Designing a minibinder against ureidoglycolate hydrolase

The target was ureidoglycolate hydrolase from flowering plants (Mesangiospermae), possibly a single domain of the protein.

Target sequence: MHIEDRPLKFSTITHHASVTQCLGSIGSHVWYLGVAKPSIVDPAEIKGTAGADLVQSKCGHFYTPPSVDDVRVFKISGPKFLKLDRGTWHAGPLFLGKTMDFYNLELSNTNVVDHTTHSFKKNKVVFSIDE

The site was a broad surface made largely of beta strands, offering both exposed backbone edges and hydrophobic side chains. A 64-residue minibinder was modelled against it.

Starting binder: MKEIKLTVYEVDAEAAKKQGLTVIETEGIENAKTPEELLEVLKKVAPEEGDELLKMREKNRRSQ

Backbone model:
Amino acid sequence: MHIEDRPLKFSTITHHASVTQCLGSIGSHVWYLGVAKPSIVDPAEIKGTAGADLVQSKCGHFYTPPSVDDVRVFKISGPKFLKLDRGTWHAGPLFLGKTMDFYNLELSNTNVVDHTTHSFKKNKVVFSIDE
Amino acid sequence: MKEIKLTVYEVDAEAAKKQGLTVIETEGIENAKTPEELLEVLKKVAPEEGDELLKMREKNRRSQ
Repeated sequence: MHIEDRPLKFSTITHHASVTQCLGSIGSHVWYLGVAKPSIVDPAEIKGTAGADLVQSKCGHFYTPPSVDDVRVFKISGPKFLKLDRGTWHAGPLFLGKTMDFYNLELSNTNVVDHTTHSFKKNKVVFSIDE
Repeated sequence: MKEIKLTVYEVDAEAAKKQGLTVIETEGIENAKTPEELLEVLKKVAPEEGDELLKMREKNRRSQ
């Protein structure tokens, strides 16, 4: 996978409910990934006030929206590969420089687009990576 | 619009796991050029993760 022009800023993050994904830089260059912990929920197991924030995706799964405070950024250096669990929120890969090539292994158990995006633009927030 | 500057930390296995990520470290992984070659490397160096990816791939083929 060849990627161009990924500046170190983001305001949206994405998770996959039915996809296991692995990402790594070809040539082991430095890259960054915005992340937030999985928030997919089983509505049958929700207790207390958990239903107040629940969102149902286009694909039918349920999740709680990630908060601004949940967002983290990792720097990845060297011969490393990241496996993203189902439901892990991510933005990127991001990098300095104009282009970078990535291993991207995505496995889906359906032909349906499994791409759930959350935007922080409603909070009027843009994240930047302070390297 | 408010800009939030996030402090960057070099990824480590414990911090990554808290976010639902597994770090796979291998010198051999940089030589894999196809999805099939990547799966073969993962089977050897991270068999649990490679096995999960293989199971997801098998489900996708059968649903076709």

The binder's first strand paired with target Val126 and Ser128, its first helix lay on target Phe74, and its second strand paired with target Phe81 and Lys83. Its later helices reached target Tyr103 and Leu105. Every structure and outcome here came from computational prediction, with nothing measured in an assay. Each round mutated the best binder so far, called the parent, which was replaced only when a variant came out ahead.

1. The first round combined Thr22Arg and Asn60Phe. Thr22, in the binder's second strand, had paired its backbone with target Lys83, while Asn60 had no steady partner. Predicted binding was essentially unchanged. Arg22 kept the pairing and added a salt bridge to target Asp85, and Phe60 found no partner either. An exposed ion pair may barely repay the cost of displacing water.

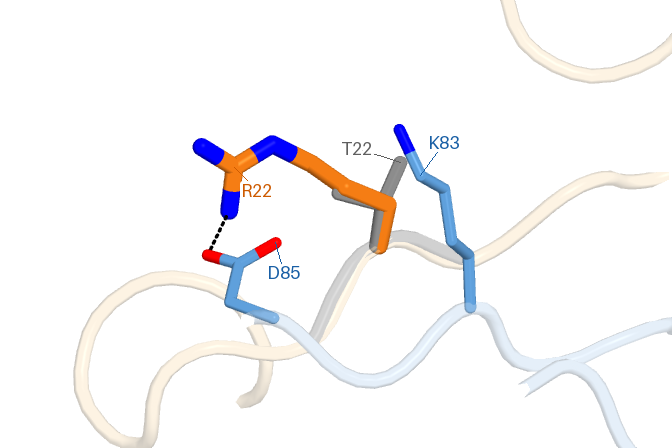
Thr22Arg beside target Lys83 and Asp85, with the old side chain gray, the new one orange and target residues blue. Throughout, dashed lines are the polar contacts of just the one model drawn; a bond that most other predictions lack is treated as absent in the text.

2. Glu3Gln, Leu54Gln and Asn60Asp came next. Glu3, in the first strand, had made a salt bridge to target Lys9 and a hydrogen bond to target Ser128; the other two lacked stable contacts. The variant came out level in the prediction. Gln3 kept only the Ser128 interaction, Gln54 stayed free, and Asp60 hydrogen-bonded to target Ser108. The salt bridge was either dispensable or compensated for.

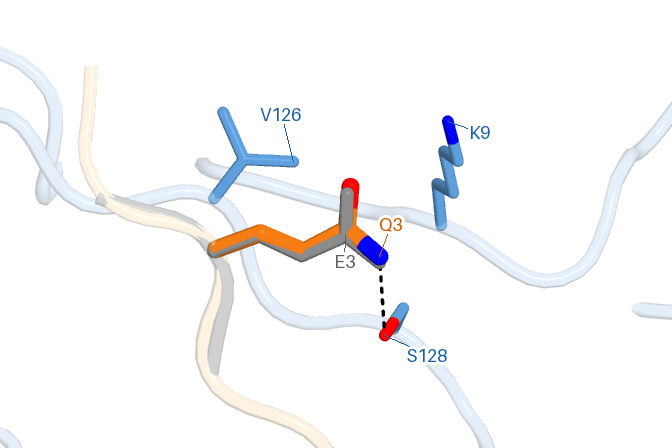
Glu3Gln with target Lys9, Val126 and Ser128.

3. Glu27Ser, Ala32Ser and Met56Arg were tried together. Glu27 had grazed target Pro79, the Ala32 backbone had bonded to target Tyr103, and Met56, in the third strand, had rested on target Leu107 and Asn109. There was no appreciable predicted change. Ser27 remained peripheral, Ser32 lost the Tyr103 bond, and Arg56 traded packing for a hydrogen bond to the backbone of target Glu106, perhaps an even exchange.

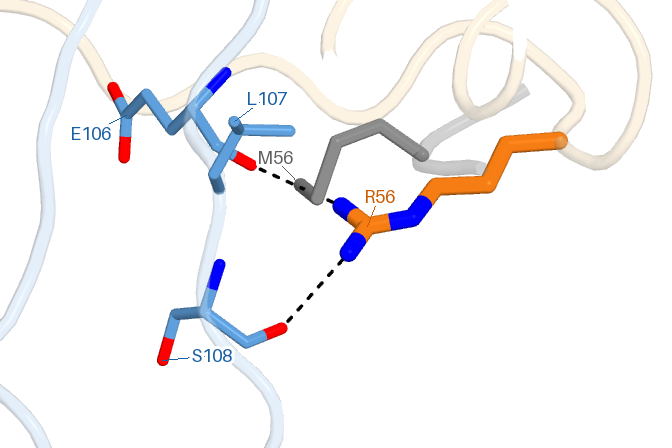
Met56Arg near target Glu106, Leu107 and Ser108, with the old binder laid onto the new pose.

4. This round introduced Val11Trp, Pro35Ile and Arg57Phe. Only Val11 had been steadily engaged, packing from a loop onto target Phe74 and Ile76 and pairing with the backbone of target Lys75. The set was predicted to impair binding. Trp11 reached further, to target Lys80 and Leu82, while Ile35 and Phe57 met target Leu105 and Leu107, respectively. However, position 11 lost its backbone pairing, and binder Glu10 lost its bonds to target Ser77. The bulky indole may have displaced the loop, though it was not tested alone.

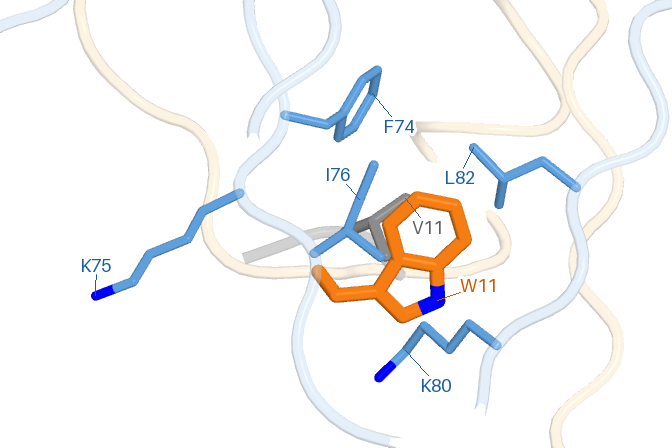
Val11Trp among target Phe74, Lys75, Ile76, Lys80 and Leu82.

5. Leu6His, Gly20His and Ile24Tyr followed. Leu6 had packed on target Phe10, Val73 and Phe127, Gly20 had made backbone bonds to target Asp85 and Thr88, and Ile24 had lain against target Phe81. The prediction hardly moved. His6 lost the aromatic contacts, His20 added a side-chain bond to Asp85, and Tyr24 extended to target Lys83. All three kept their backbone bonds, which may explain the tolerance.

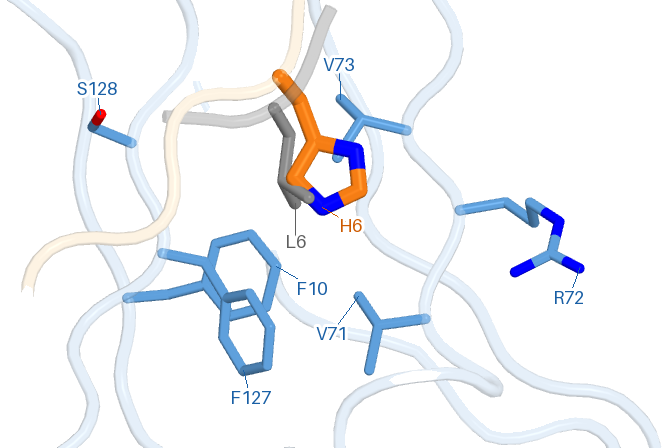
Leu6His with target Phe10, Val73, Phe127 and their neighbours.

6. Leu53Asn changed a single residue in the loop before the third strand, where leucine had packed on target Leu107. It came out ahead in the prediction and became the parent. The pose shifted, and Asn53 formed backbone hydrogen bonds with target Ser108, while binder Ala32 and Glu49 let go of target Tyr103 and Lys83, respectively. Asparagine readily adopts turn conformations that leucine disfavors, so it may have helped the following strand settle along the target's edge.

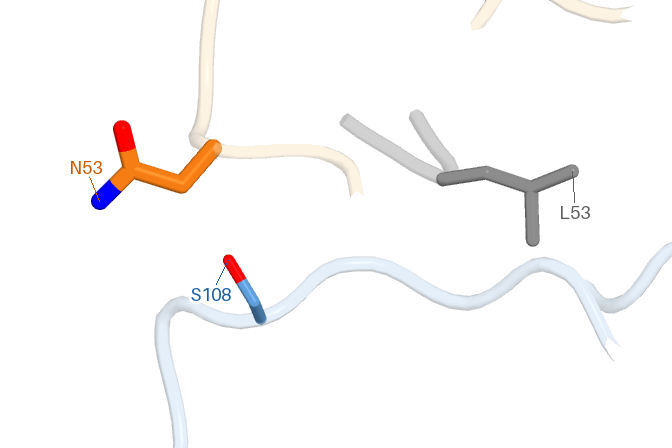
Leu53Asn beside target Ser108, with the old binder laid onto the new pose.

7. Leu6Met was made on the Asn53 parent, in which Leu6 still touched target Phe10, Val73 and Phe127. Predicted binding stayed where it was. Met6 left Phe10, reached target Val71 and Arg72, and preserved the pairing with target Ser128. As with histidine, the backbone seemed to matter more than the exact side chain.

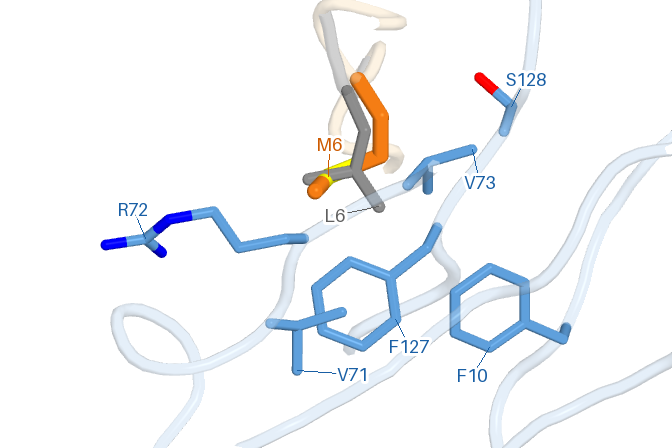
Leu6Met with target Phe10, Val71, Arg72, Val73 and Phe127.

8. Pro47Asp replaced a loop proline that had only brushed target Lys83. The model gave neither gain nor loss. Asp47 made no lasting contact, so putting an acid near that lysine was evidently not enough to form a salt bridge.

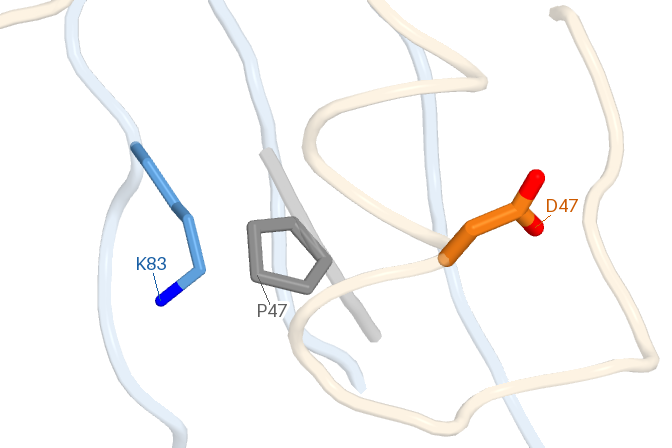
Pro47Asp near target Lys83.

9. Glu48Asp, Lys55Arg and Arg62Ala were combined. Glu48 had contacted target Thr20 and Leu107, Lys55 had paired with the backbone of target Glu106, and Arg62 had packed on target Phe95 and the like-charged Arg6. The variant tied with the parent in the prediction. The shorter Asp48 lost its contacts, Arg55 added a salt bridge to Glu106, and Ala62 shed both the repulsion and most of the packing. These effects may have cancelled.

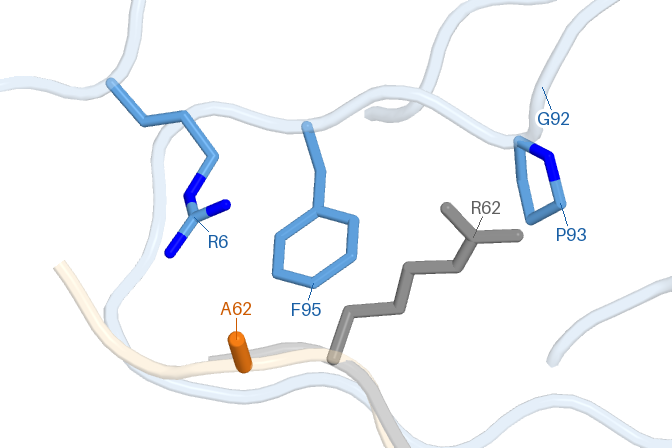
Arg62Ala with target Arg6, Gly92, Pro93 and Phe95.

10. Ala15Leu enlarged a residue of the first helix that sat on target Phe74. It made no real difference to predicted binding. Leu15 touched the same ring and nothing new, suggesting that alanine already covered the useful surface.

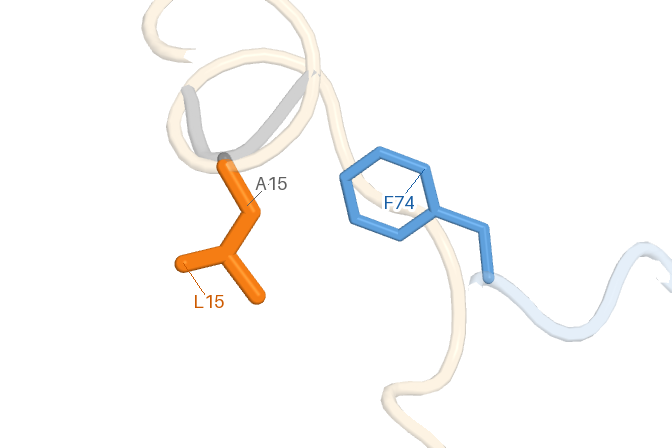
Ala15Leu against target Phe74.

11. Leu21Arg was paired with Arg62Lys. Leu21, in the second strand, had nestled among target Val35, Phe74, Leu82, Leu84 and Thr88, while Arg62 had lain by target Arg6 and Phe95. The result was a large predicted loss. The model could no longer place the binder reliably, so no new contacts could be assigned. Since position 62 had tolerated alanine, the likelier cause was forcing a charged arginine into the hydrophobic patch at position 21.

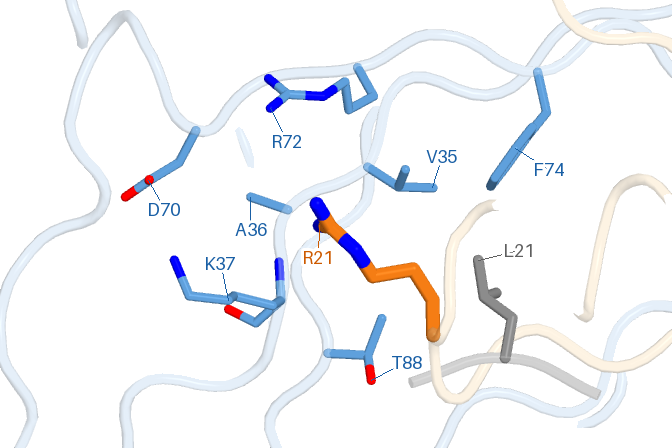
Leu21Arg near target Val35, Arg72, Phe74 and Thr88, with the variant laid onto the earlier design's pose.

12. The next mutations were Tyr9Phe and Leu54Phe. Tyr9 had paired with the backbone of target Lys75, and Leu54 now rested on target Leu107. Binding was predicted to be much the same. Phe9 added pairing with target Val73 and packing on target Phe74, and Phe54 spread across target Leu105, Glu106 and Leu107. The contacts did not explain why this wider coverage brought no benefit.

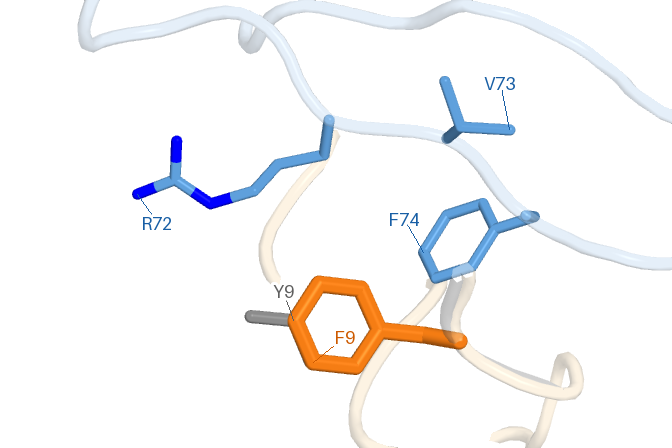
Tyr9Phe beside target Arg72, Val73 and Phe74.

13. Gln19Leu and Val45Tyr altered the first and third helices. Gln19 had packed on target Val35 and Phe74 and bonded to the backbone of target Lys37; Val45 had no regular partner. The pair was predicted to improve binding, and both were carried forward. Leu19 gave up that side-chain bond but packed on target Val35, Lys37, Arg72 and Phe74, while the Tyr45 backbone bonded to target Lys83. Binder Glu58 also gained a bond to target Tyr103, though it lay near target Asp101. Broader packing or better seating of the third helix could have been responsible.

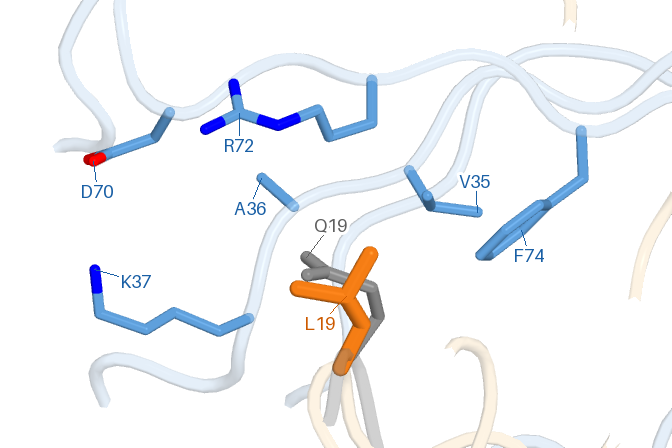
Gln19Leu among target Val35, Lys37, Arg72 and Phe74.

14. Lys2Ala, Lys5Arg and Ala16Lys were applied to this new parent. Lys2 had paired with the backbone of target Lys124 and Val126, Lys5 had packed on target Asp130, and Ala16 on target Phe74. The predicted effect was neutral. Ala2 kept the pairing, which needed no long side chain, while Arg5 made only glancing contact and Lys16 none that lasted. Binder Glu10 and Val11 lost the same bonds as in round 4, so that disruption alone probably did not explain the earlier setback.

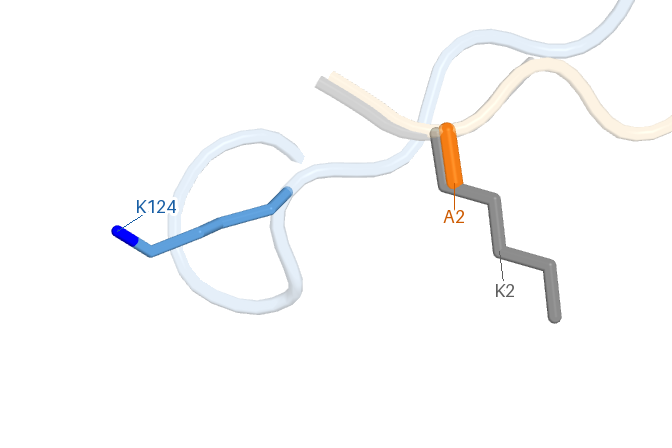
Lys2Ala beside target Lys124.

15. Leu39Gln and Met56Trp both changed residues that packed on target Leu105, with Met56 by now also covering target Tyr103. The variant held even in the prediction. Gln39 largely withdrew, whereas Trp56 kept both of methionine's partners. This surface apparently had room for a large ring.

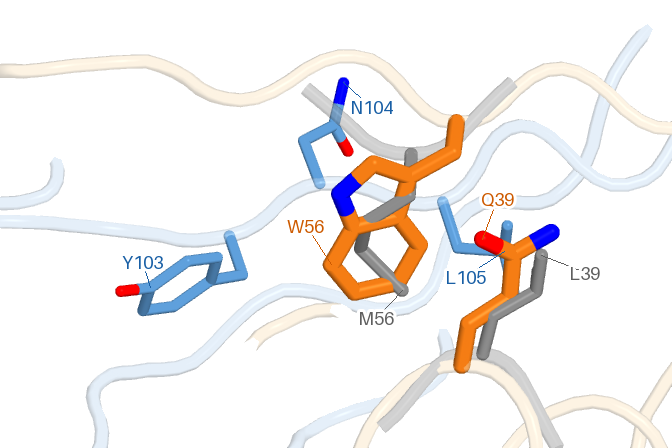
Met56Trp and Leu39Gln around target Tyr103, Asn104 and Leu105.

16. Lys2Val and Met56His revisited the backbone pairing with target Lys124 and Val126 and the packing on target Tyr103 and Leu105. This variant came out behind in the prediction. Val2 paired as before, but His56 left both partners and just skimmed target Asn104. Binder Leu6, Leu38 and Leu42 each lost some packing too. Poor coverage by the more polar histidine was the likelier cause; arginine had been tolerated here, but before the pose shifted.

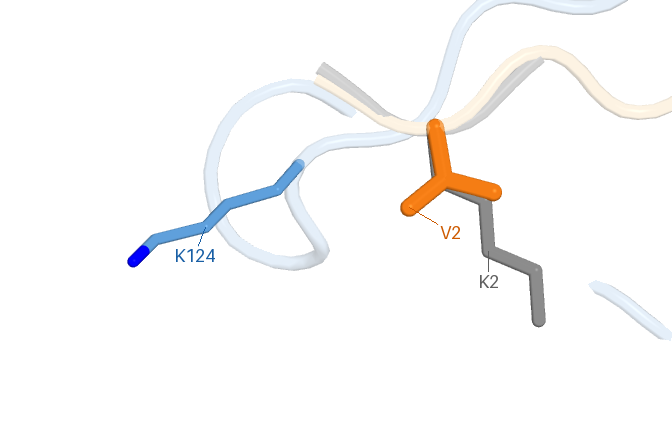
Lys2Val beside target Lys124.

17. Glu3Leu was combined with Leu19Arg. Glu3 had bonded to target Lys9 and Ser128, and Leu19 had covered target Val35, Lys37, Arg72 and Phe74. Predicted binding was about equal to the parent's. Leu3 replaced polar bonds with packing on target Lys9, Val126 and Ser128. Arg19 kept most of leucine's contacts despite the like charge of Arg72, presumably using its aliphatic stem. Position 19 therefore did not seem to require a purely hydrophobic residue.

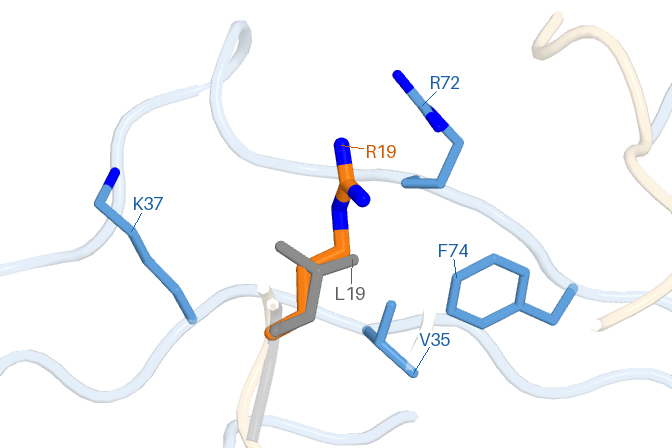
Leu19Arg with target Val35, Lys37, Arg72 and Phe74.

18. Lys59Leu changed a third-strand residue whose backbone had paired with target Phe102. The prediction was unmoved. Leu59 retained the pairing and added packing on target Phe102 and Asn104, probably too superficial to count.

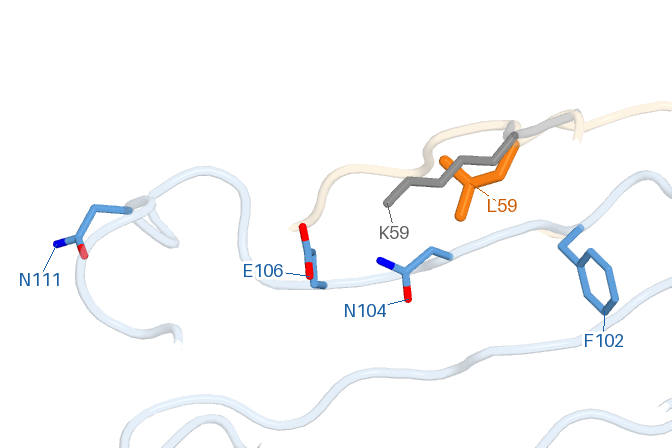
Lys59Leu with target Phe102, Asn104, Glu106 and Asn111.

19. Leu54Tyr, Met56Leu and Glu58Leu ran along one face of the third strand. Leu54 had packed on target Leu105 and Leu107, Met56 on target Tyr103 and Leu105, and Glu58 had bonded to Tyr103 while lying close to target Asp101. Together they gave a predicted gain and were kept. Tyr54 extended over target Glu106, Leu56 preserved methionine's contacts, and Leu58 packed on Asp101 and Tyr103 without the charge repulsion. That relief, along with a more continuous hydrophobic face, was a plausible reason, although no mutation was isolated.

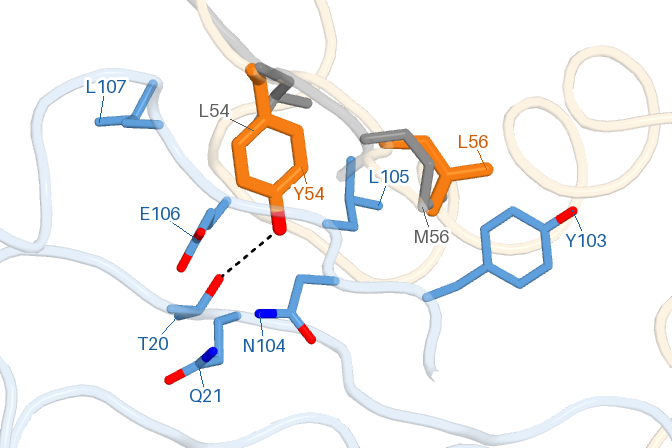
Leu54Tyr and Met56Leu along target Tyr103, Leu105, Glu106 and Leu107.

The round 19 design was the best overall, far ahead of the start in the prediction and with a confidently modelled interface. It carried Gln19Leu, Val45Tyr, Leu53Asn, Leu54Tyr, Met56Leu and Glu58Leu.

Final binder: MKEIKLTVYEVDAEAAKKLGLTVIETEGIENAKTPEELLEVLKKYAPEEGDENYKLRLKNRRSQ

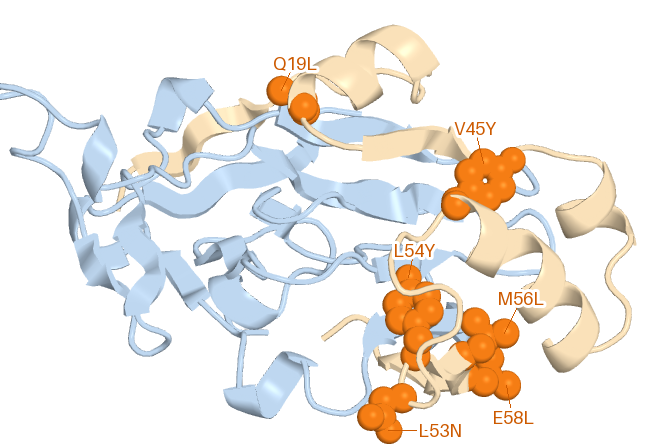
The final complex, with the target pale blue, the binder pale orange and side chains that differ from the start as orange spheres.

Overall, the predictions favored a binder that paired its backbone with the target's exposed edges: binder positions 2 to 6 along target Lys124 to Asp130, positions 22 and 24 on target Lys83 and Phe81, and positions 53 to 63 from target Ser108 back to Lys98. Asparagine at binder position 53, leading into that last stretch, was the only single mutation to give a predicted gain.

Between those edges, the predictions favored hydrophobic side chains of suitable size. On the patch around target Phe74, that meant valine at binder position 11, leucine at 21 and a side chain with aliphatic reach at 19, with alanine sufficient at 15. Over target Tyr103, Leu105 and Leu107, it meant tyrosine at 54 and leucines at 56 and 58, leaving no acid at 58 beside target Asp101. The substitutions to avoid, each inferred from a combined variant, were arginine at 21 above all, then tryptophan at 11 and histidine at 56. Extra salt bridges and peripheral packing generally brought no predicted benefit.